# Shaping a nanobody against a UPF0235 protein

The surface our nanobody covers is a stretch of beta sheet, with a loop and a short helix alongside, on the UPF0235 protein AUH19_09720 from Verrucomicrobiota.

Target sequence: MICRMAILRVHIVPNAKTDSVVGEHGGAVKIKLRAQTVEGQANAALVRFLAEQMKLPRHAIVLQRGHKSRDKLIRVDGLSQEDVRPRLLEN

Starting nanobody: QVQLQESGGGLVQPGGSLRLSCAASGFTFKDNAMYWVRQAPEKGLEWVSTIDAYSGITYYKESVKGRFTVSRDNAKNTLYLQMNSLKPEDAAQYYCATLVEDDSGEATEYRGQGTQVTVSS

This is the structural model for those sequences.
Amino acid sequence: MICRMAILRVHIVPNAKTDSVVGEHGGAVKIKLRAQTVEGQANAALVRFLAEQMKLPRHAIVLQRGHKSRDKLIRVDGLSQEDVRPRLLEN
Amino acid sequence: QVQLQESGGGLVQPGGSLRLSCAASGFTFKDNAMYWVRQAPEKGLEWVSTIDAYSGITYYKESVKGRFTVSRDNAKNTLYLQMNSLKPEDAAQYYCATLVEDDSGEATEYRGQGTQVTVSS
């Protein structure tokens, strides 16, 4: 299963009305989350959101770093870098 | 410099147990997810398990669920893999791994040299 992975930089905006991809800025994908914080619930919500958007099991979406930060580094297993963008931005 | 060093491999009979360790340095261990991969002869690298940063949600390849337990000790910068009920198909070189972001924002994967697990009757 492994050897293909993508690295996704995410900037989260908490306290949104919906979970959604807003766009890109500075090499990061901006994502609104309903969660009120940037850790705990936000991390779980982000992983779930990304897995659903990319049609991947949850274990393929790993919060690599940034658990207490709005700026997060995500490892996506089972996709190449060029496959991640279409699944996030065009669905 | 990022360094990862695995230990604890060996020869075990089917059904036996081993505990692998991975000593880490050169990055902020507690802030990084860590994972185990393995490589059997004639096969590519295969993901085995991941543990999230801090208090760590764990994930497992389906074929090892219930038999393997990944854990970490952030005070000792050490990652562990407890392997129980070992099967011949678990024989492989086992590596711990992580991604570390440099100052430019590029993330690089690091693995140690690995530790051999052999399962034979």

All structures and binding outcomes here are computational estimates, and none has been measured. Numbering runs sequentially along each chain, without an antibody scheme. Mutations are always in the binder, and each candidate is compared with the parent sequence, the best design so far.

## 1. T28W and Y59T

With T28W and Y59T, predicted binding is essentially unchanged. In CDR1, T28 has no lasting contact, and tryptophan only grazes target R65. In CDR2, threonine rests against target H59, as tyrosine does. We keep the parent sequence.

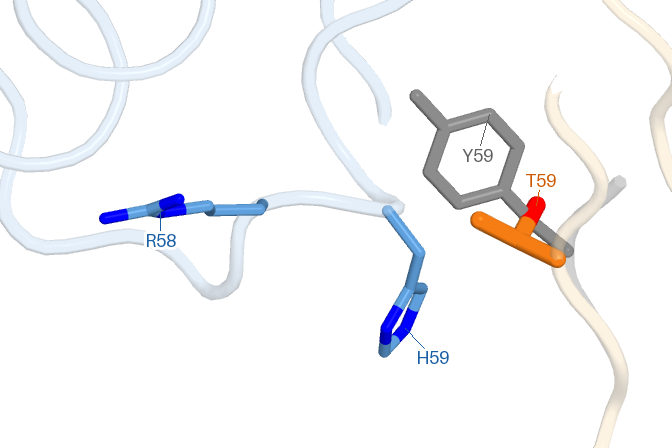
Y59T near target R58 and H59, with the old side chain gray, the new one orange and target residues blue. Each close-up shows one of several predicted models, with close polar atoms joined by dashes; the text goes by what most predictions agree on, which may be fewer bonds.

## 2. A33N and A53K

Computed binding goes down with A33N and A53K. Binder A33, in CDR1, pairs its backbone with that of target Q64, while A53, in CDR2, touches target H67. The candidate cannot be placed reliably, so crowding by the larger side chains is only a guess.

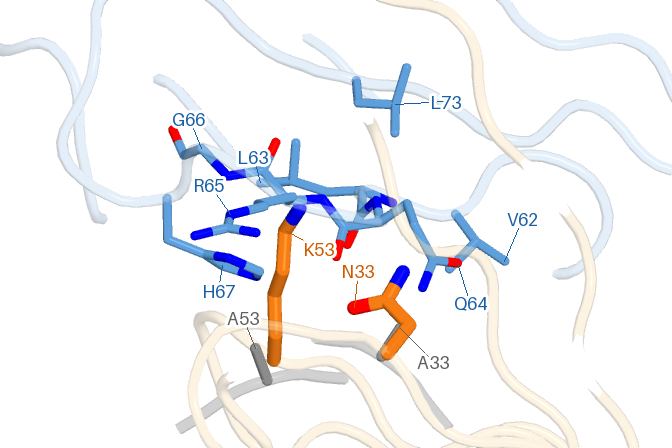
A33N and A53K, laid onto the parent's pose, near target Q64 and H67.

## 3. T50L and E109K

The pair T50L and E109K scores below the parent sequence. Binder T50, in CDR2, touches target V62 and hydrogen-bonds to R75, while E109, in CDR3, brushes target M5. The new pose is uncertain, but losing a hydroxyl or adding positive charge could suit this arginine-bearing face poorly.

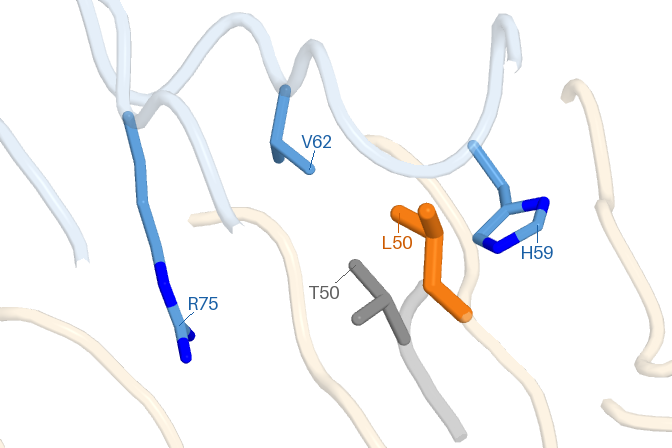
T50L beside target H59, V62 and R75.

## 4. T50I and L99P

For T50I with L99P, the predicted effect is negative. Binder L99, in CDR3, lies against target M5, I7, Q64 and R75, and its backbone hydrogen-bonds to Q64. No dependable pose emerges. Proline lacks leucine's reach and backbone NH, and isoleucine lacks threonine's hydroxyl, so either may contribute.

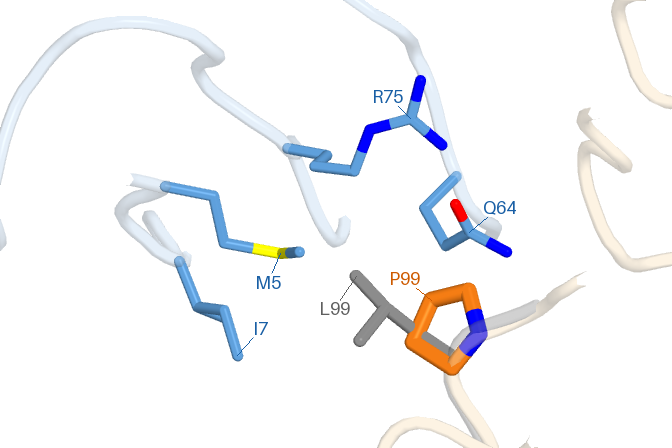
L99P, laid onto the parent's pose, with target M5, I7, Q64 and R75.

## 5. T50E and D52M

T50E and D52M reduce predicted binding. Binder D52, in CDR2, only skims target L63 and H67. Glutamate at 50 might complement target R75, but it may be too long for threonine's place beside target V62. The model is too uncertain to tell us.

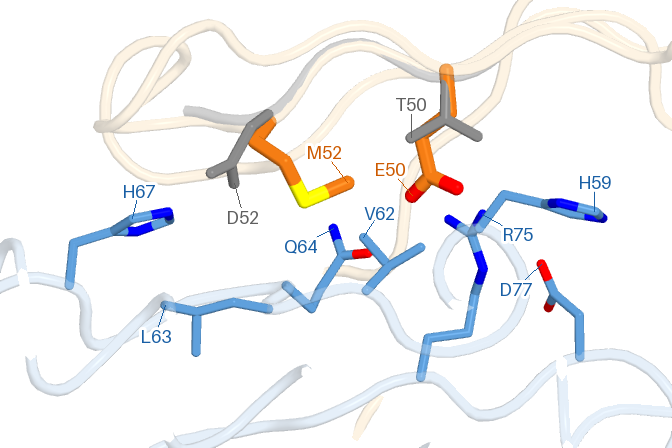
T50E and D52M, laid onto the parent's pose, near target V62, L63, H67 and R75.

## 6. Y54D and A107V

Computed binding goes up with Y54D and A107V. In CDR2, tyrosine leans on target K68, whereas aspartate meets H67, placing an acid by a basic loop. In CDR3, valine keeps alanine's contact with target I7 and also reaches L73. Charge or extra hydrophobic packing could explain the gain, and both mutations carry forward.

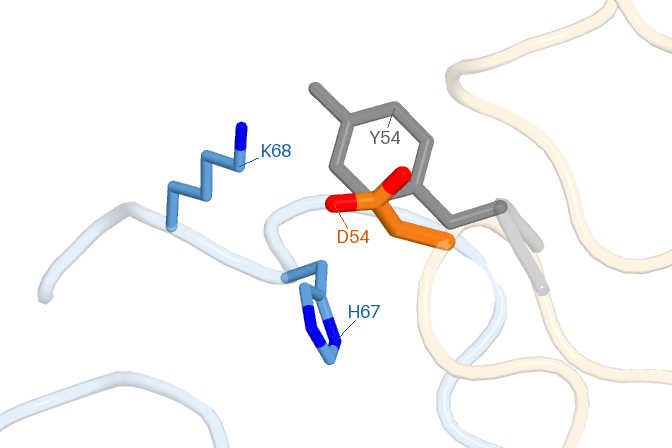
Y54D beside target H67 and K68.

## 7. N32H and A33S

Next, N32H with A33S scores below the parent sequence. In CDR1, N32 scarcely reaches target Q64 and R65, while histidine settles against R65. Serine keeps alanine's bonds to target Q64 and adds one to the L63 backbone, and binder D52 gains a hydrogen bond to target H67. These added contacts do not explain the decline.

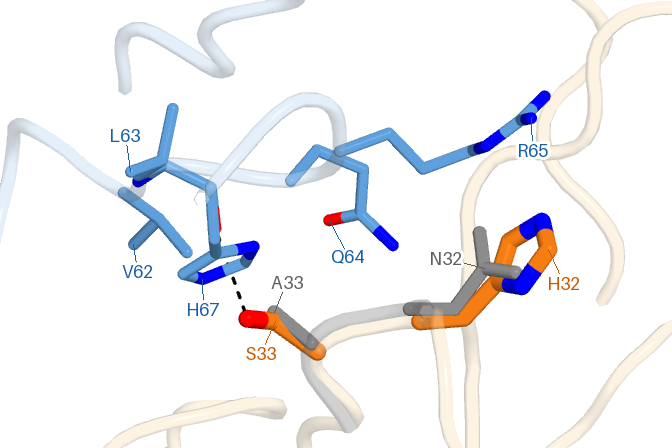
A33S and N32H near target L63, Q64 and R65.

## 8. N32Y and G105E

The predicted effect of N32Y and G105E is positive. Tyrosine turns asparagine's glancing contact into packing and a hydrogen bond with target R65, a natural partner for an aromatic ring. In CDR3, position 105 keeps its backbone hydrogen bond to target R9. The contacts suggest a role for tyrosine, though the added charge may also help. Both join the parent sequence.

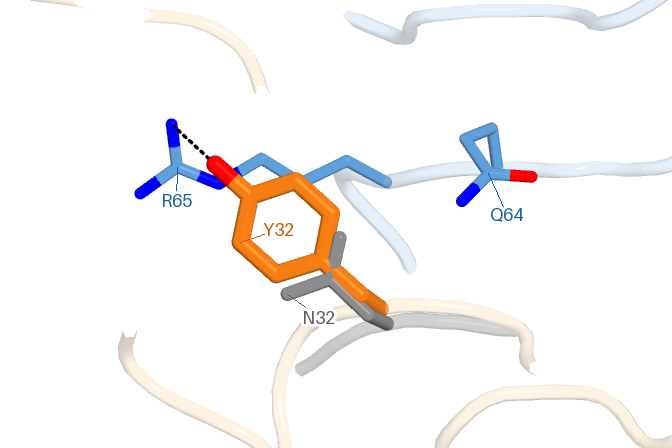
N32Y beside target Q64 and R65.

## 9. Y35D and E109M

With Y35D and E109M, predicted binding is greatly improved. In CDR1, tyrosine simply lies against target R75, whereas aspartate forms a salt bridge with it. Methionine grazes target M5, where E109 now has no steady partner. Binder Y59 gains hydrogen bonds to the target backbone at R58 and I61, while binder T50 loses its bond to R75, so that bond appears dispensable here. Charge pairing is a plausible cause, though neither mutation is tested alone. We keep both.

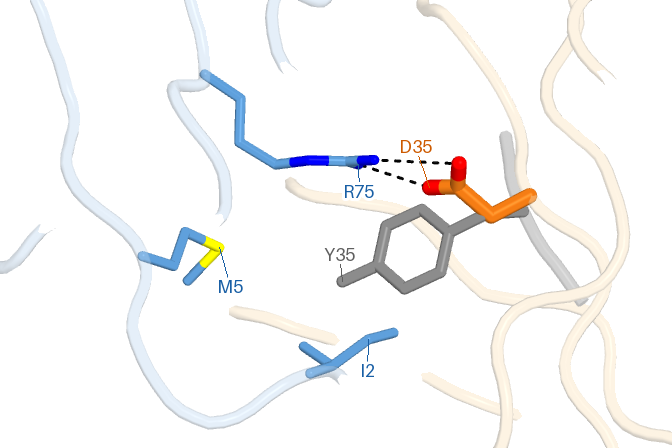
Y35D with target I2, M5 and R75.

## 10. Y59N and L99Q

Y59N with L99Q scores far below the parent sequence. Asparagine still touches target H59 but loses tyrosine's bonds to the R58 and I61 backbone. Glutamine swaps leucine's packing against target R75 for a hydrogen bond and brings a polar group near M5. Binder E101 also loses its salt bridge to target R9. Any of these could matter.

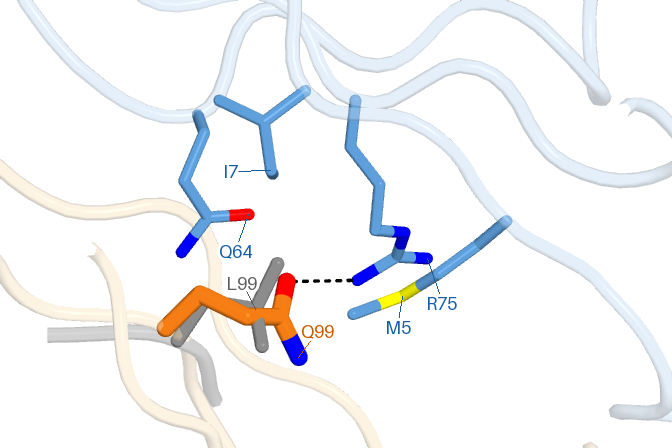
L99Q among target M5, I7, Q64 and R75.

## 11. Y59R and L99Y

At the same positions, Y59R and L99Y send computed binding sharply down. Arginine keeps the bond to target I61 but loses R58, perhaps through charge repulsion. Tyrosine retains leucine's partners, yet the framework contacts shift: binder V37 and L45 meet target I2, and binder W47 leaves target H59. The larger ring may be altering how the nanobody sits.

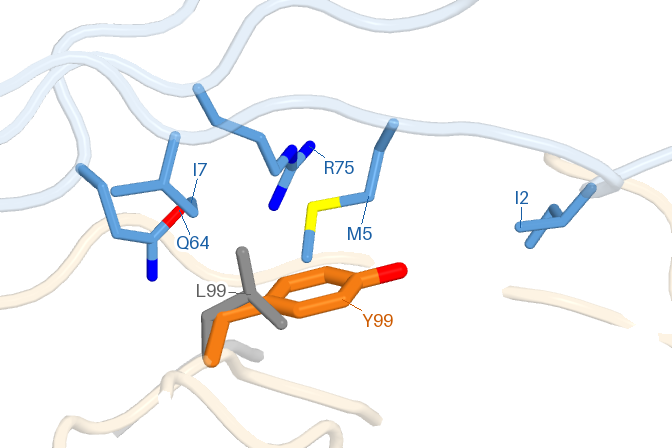
L99Y among target I2, M5, I7, Q64 and R75.

## 12. A33V and Y59F

A33V and Y59F have a strongly negative predicted effect. Without a trustworthy pose, we can only reason from chemistry. Phenylalanine lacks the hydroxyl that tyrosine offers the target backbone at R58 and I61, and branched valine may disturb alanine's close approach to target Q64.

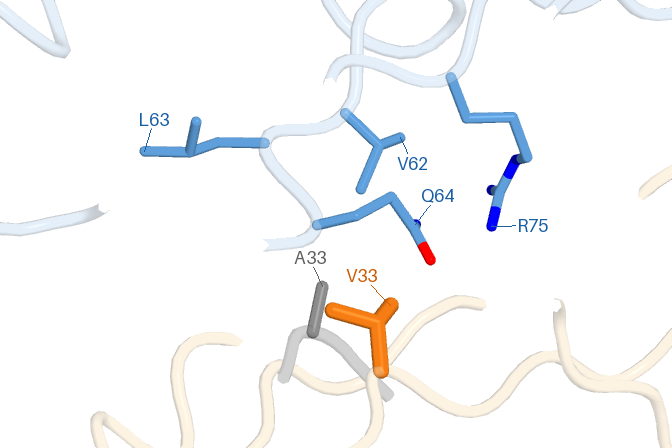
A33V near target V62, L63, Q64 and R75.

## 13. Y32N and D54Y

Y32N and D54Y restore two starting residues, and predicted binding is greatly reduced. Asparagine gives up the hydrogen bond and packing with target R65. Tyrosine at 54 touches target K68 as well as H67, but binder A53 loses H67 and binder Y59 loses target R58. This suggests that Y32, D54 or both matter in their own right.

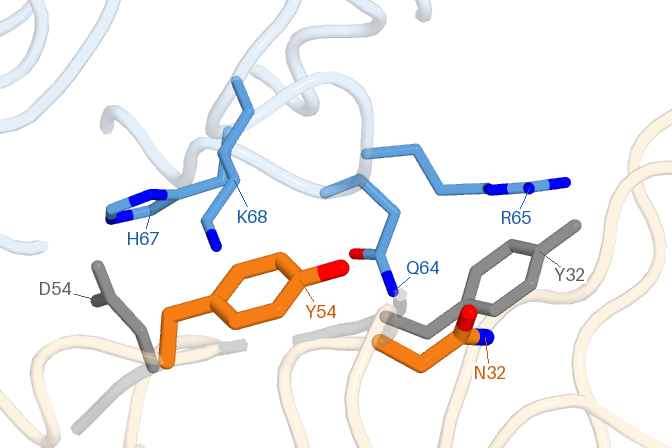
Y32N and D54Y with target Q64, R65, H67 and K68.

## 14. D54S and T98L

Computed binding goes far down with D54S and T98L. Serine removes the charge beside target H67, and leucine cannot reproduce the side-chain hydrogen bond from T98, in CDR3, to target Q64. Either loss might be responsible, but the candidate's placement is unresolved.

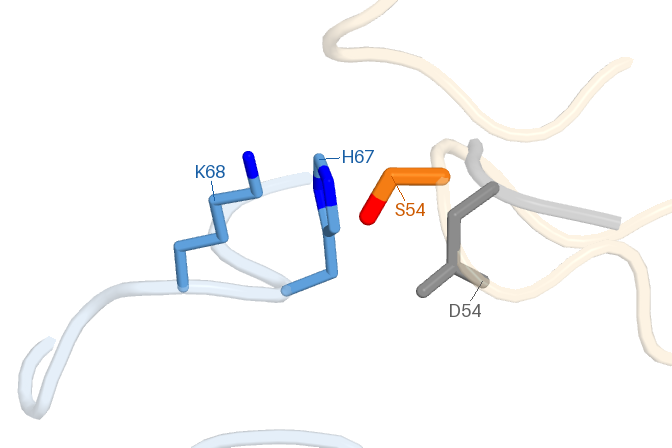
D54S, laid onto the parent's pose, beside target H67 and K68.

## 15. K30R and Y32I

The candidate carrying K30R and Y32I scores far below the parent sequence. Binder K30, in CDR1, only brushes target H67, while Y32 engages target R65. Isoleucine has neither ring nor hydroxyl, a possible explanation that the uncertain pose cannot confirm.

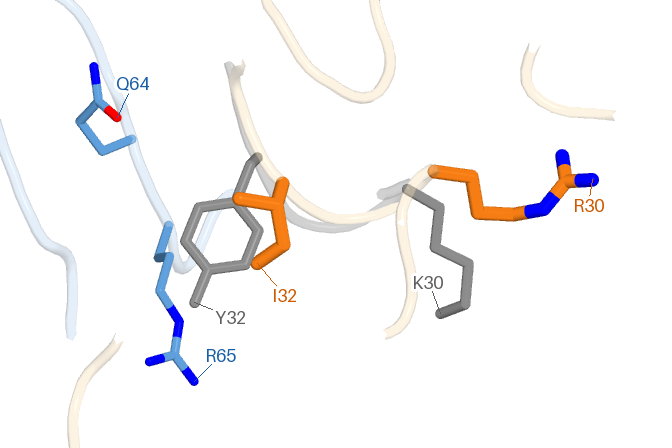
Y32I and K30R with target Q64 and R65.

## 16. D31E and S104Y

For D31E with S104Y, the predicted effect is strongly negative. In CDR1, aspartate lightly touches target Q64 through H67, whereas glutamate forms a salt bridge with R65. Position 104, in CDR3, has no stable contact either way. Binder D54 gains a hydrogen bond to target N43, and binder Y59 loses one to the target R58 backbone. This exchange does not clearly account for so large a drop.

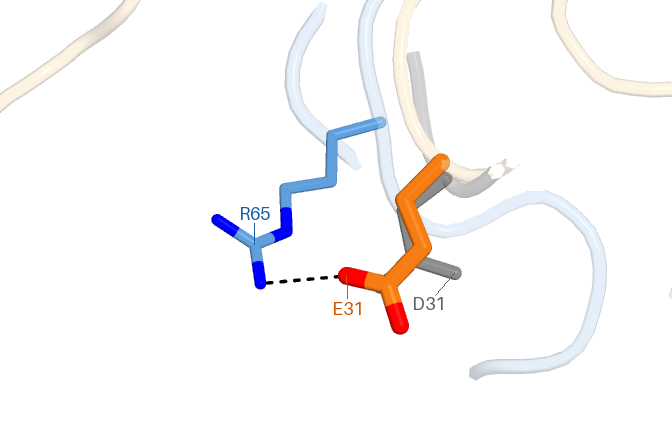
D31E beside target R65.

## 17. A53S and L99T

Predicted binding is much reduced by A53S and L99T. Serine adds polarity where alanine meets target H67, and threonine may be too short to cover target M5, Q64 and R75 as leucine does. We have no reliable complex to check this against.

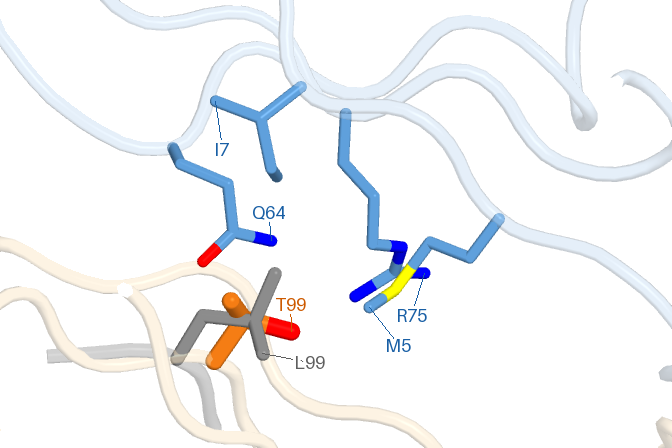
L99T among target M5, I7, Q64 and R75.

## 18. Y32S and A33H

With Y32S and A33H, computed binding goes down steeply. Serine removes the ring beside target R65, and histidine adds bulk where alanine pairs with target Q64. Both could unsettle CDR1, although the new pose is in doubt.

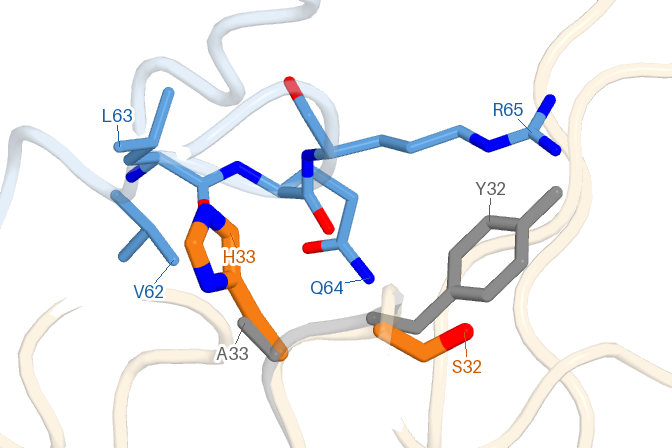
A33H and Y32S, laid onto the parent's pose, along target V62 to R65.

## What this target wants

The best design overall is candidate 9, which scores far above the start and carries N32Y, Y35D, Y54D, G105E, A107V and E109M.

Final nanobody: QVQLQESGGGLVQPGGSLRLSCAASGFTFKDYAMDWVRQAPEKGLEWVSTIDADSGITYYKESVKGRFTVSRDNAKNTLYLQMNSLKPEDAAQYYCATLVEDDSEEVTMYRGQGTQVTVSS

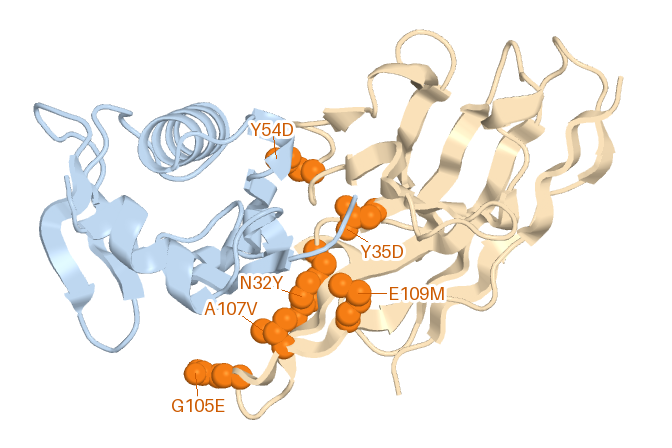
The final complex, with the target pale blue, the binder pale orange and side chains that differ from the start as orange spheres.

This interface is modelled with confidence, but mutations always come in pairs, so preferences at single positions remain inferences.

The predictions favor well-placed acids: binder D35 against target R75, binder E101 with target R9 and R65, and binder D54 beside target H67. A new salt bridge is no guarantee, as the candidate with D31E shows.

They also favor tyrosines that both pack and hydrogen-bond, with Y32 on target R65 and Y59 reaching the target backbone at R58 and I61. Target Q64 is held by the binder's small A33, the hydroxyl of T98 and the backbone of L99. Hydrophobic contact comes from L99 against target M5 and V107 against target L73.

The predictions argue against enlarging binder A33, exchanging T50 for something bulkier, losing the hydroxyl at 32, 59 or 98, or replacing L99 with proline, a polar side chain or tyrosine.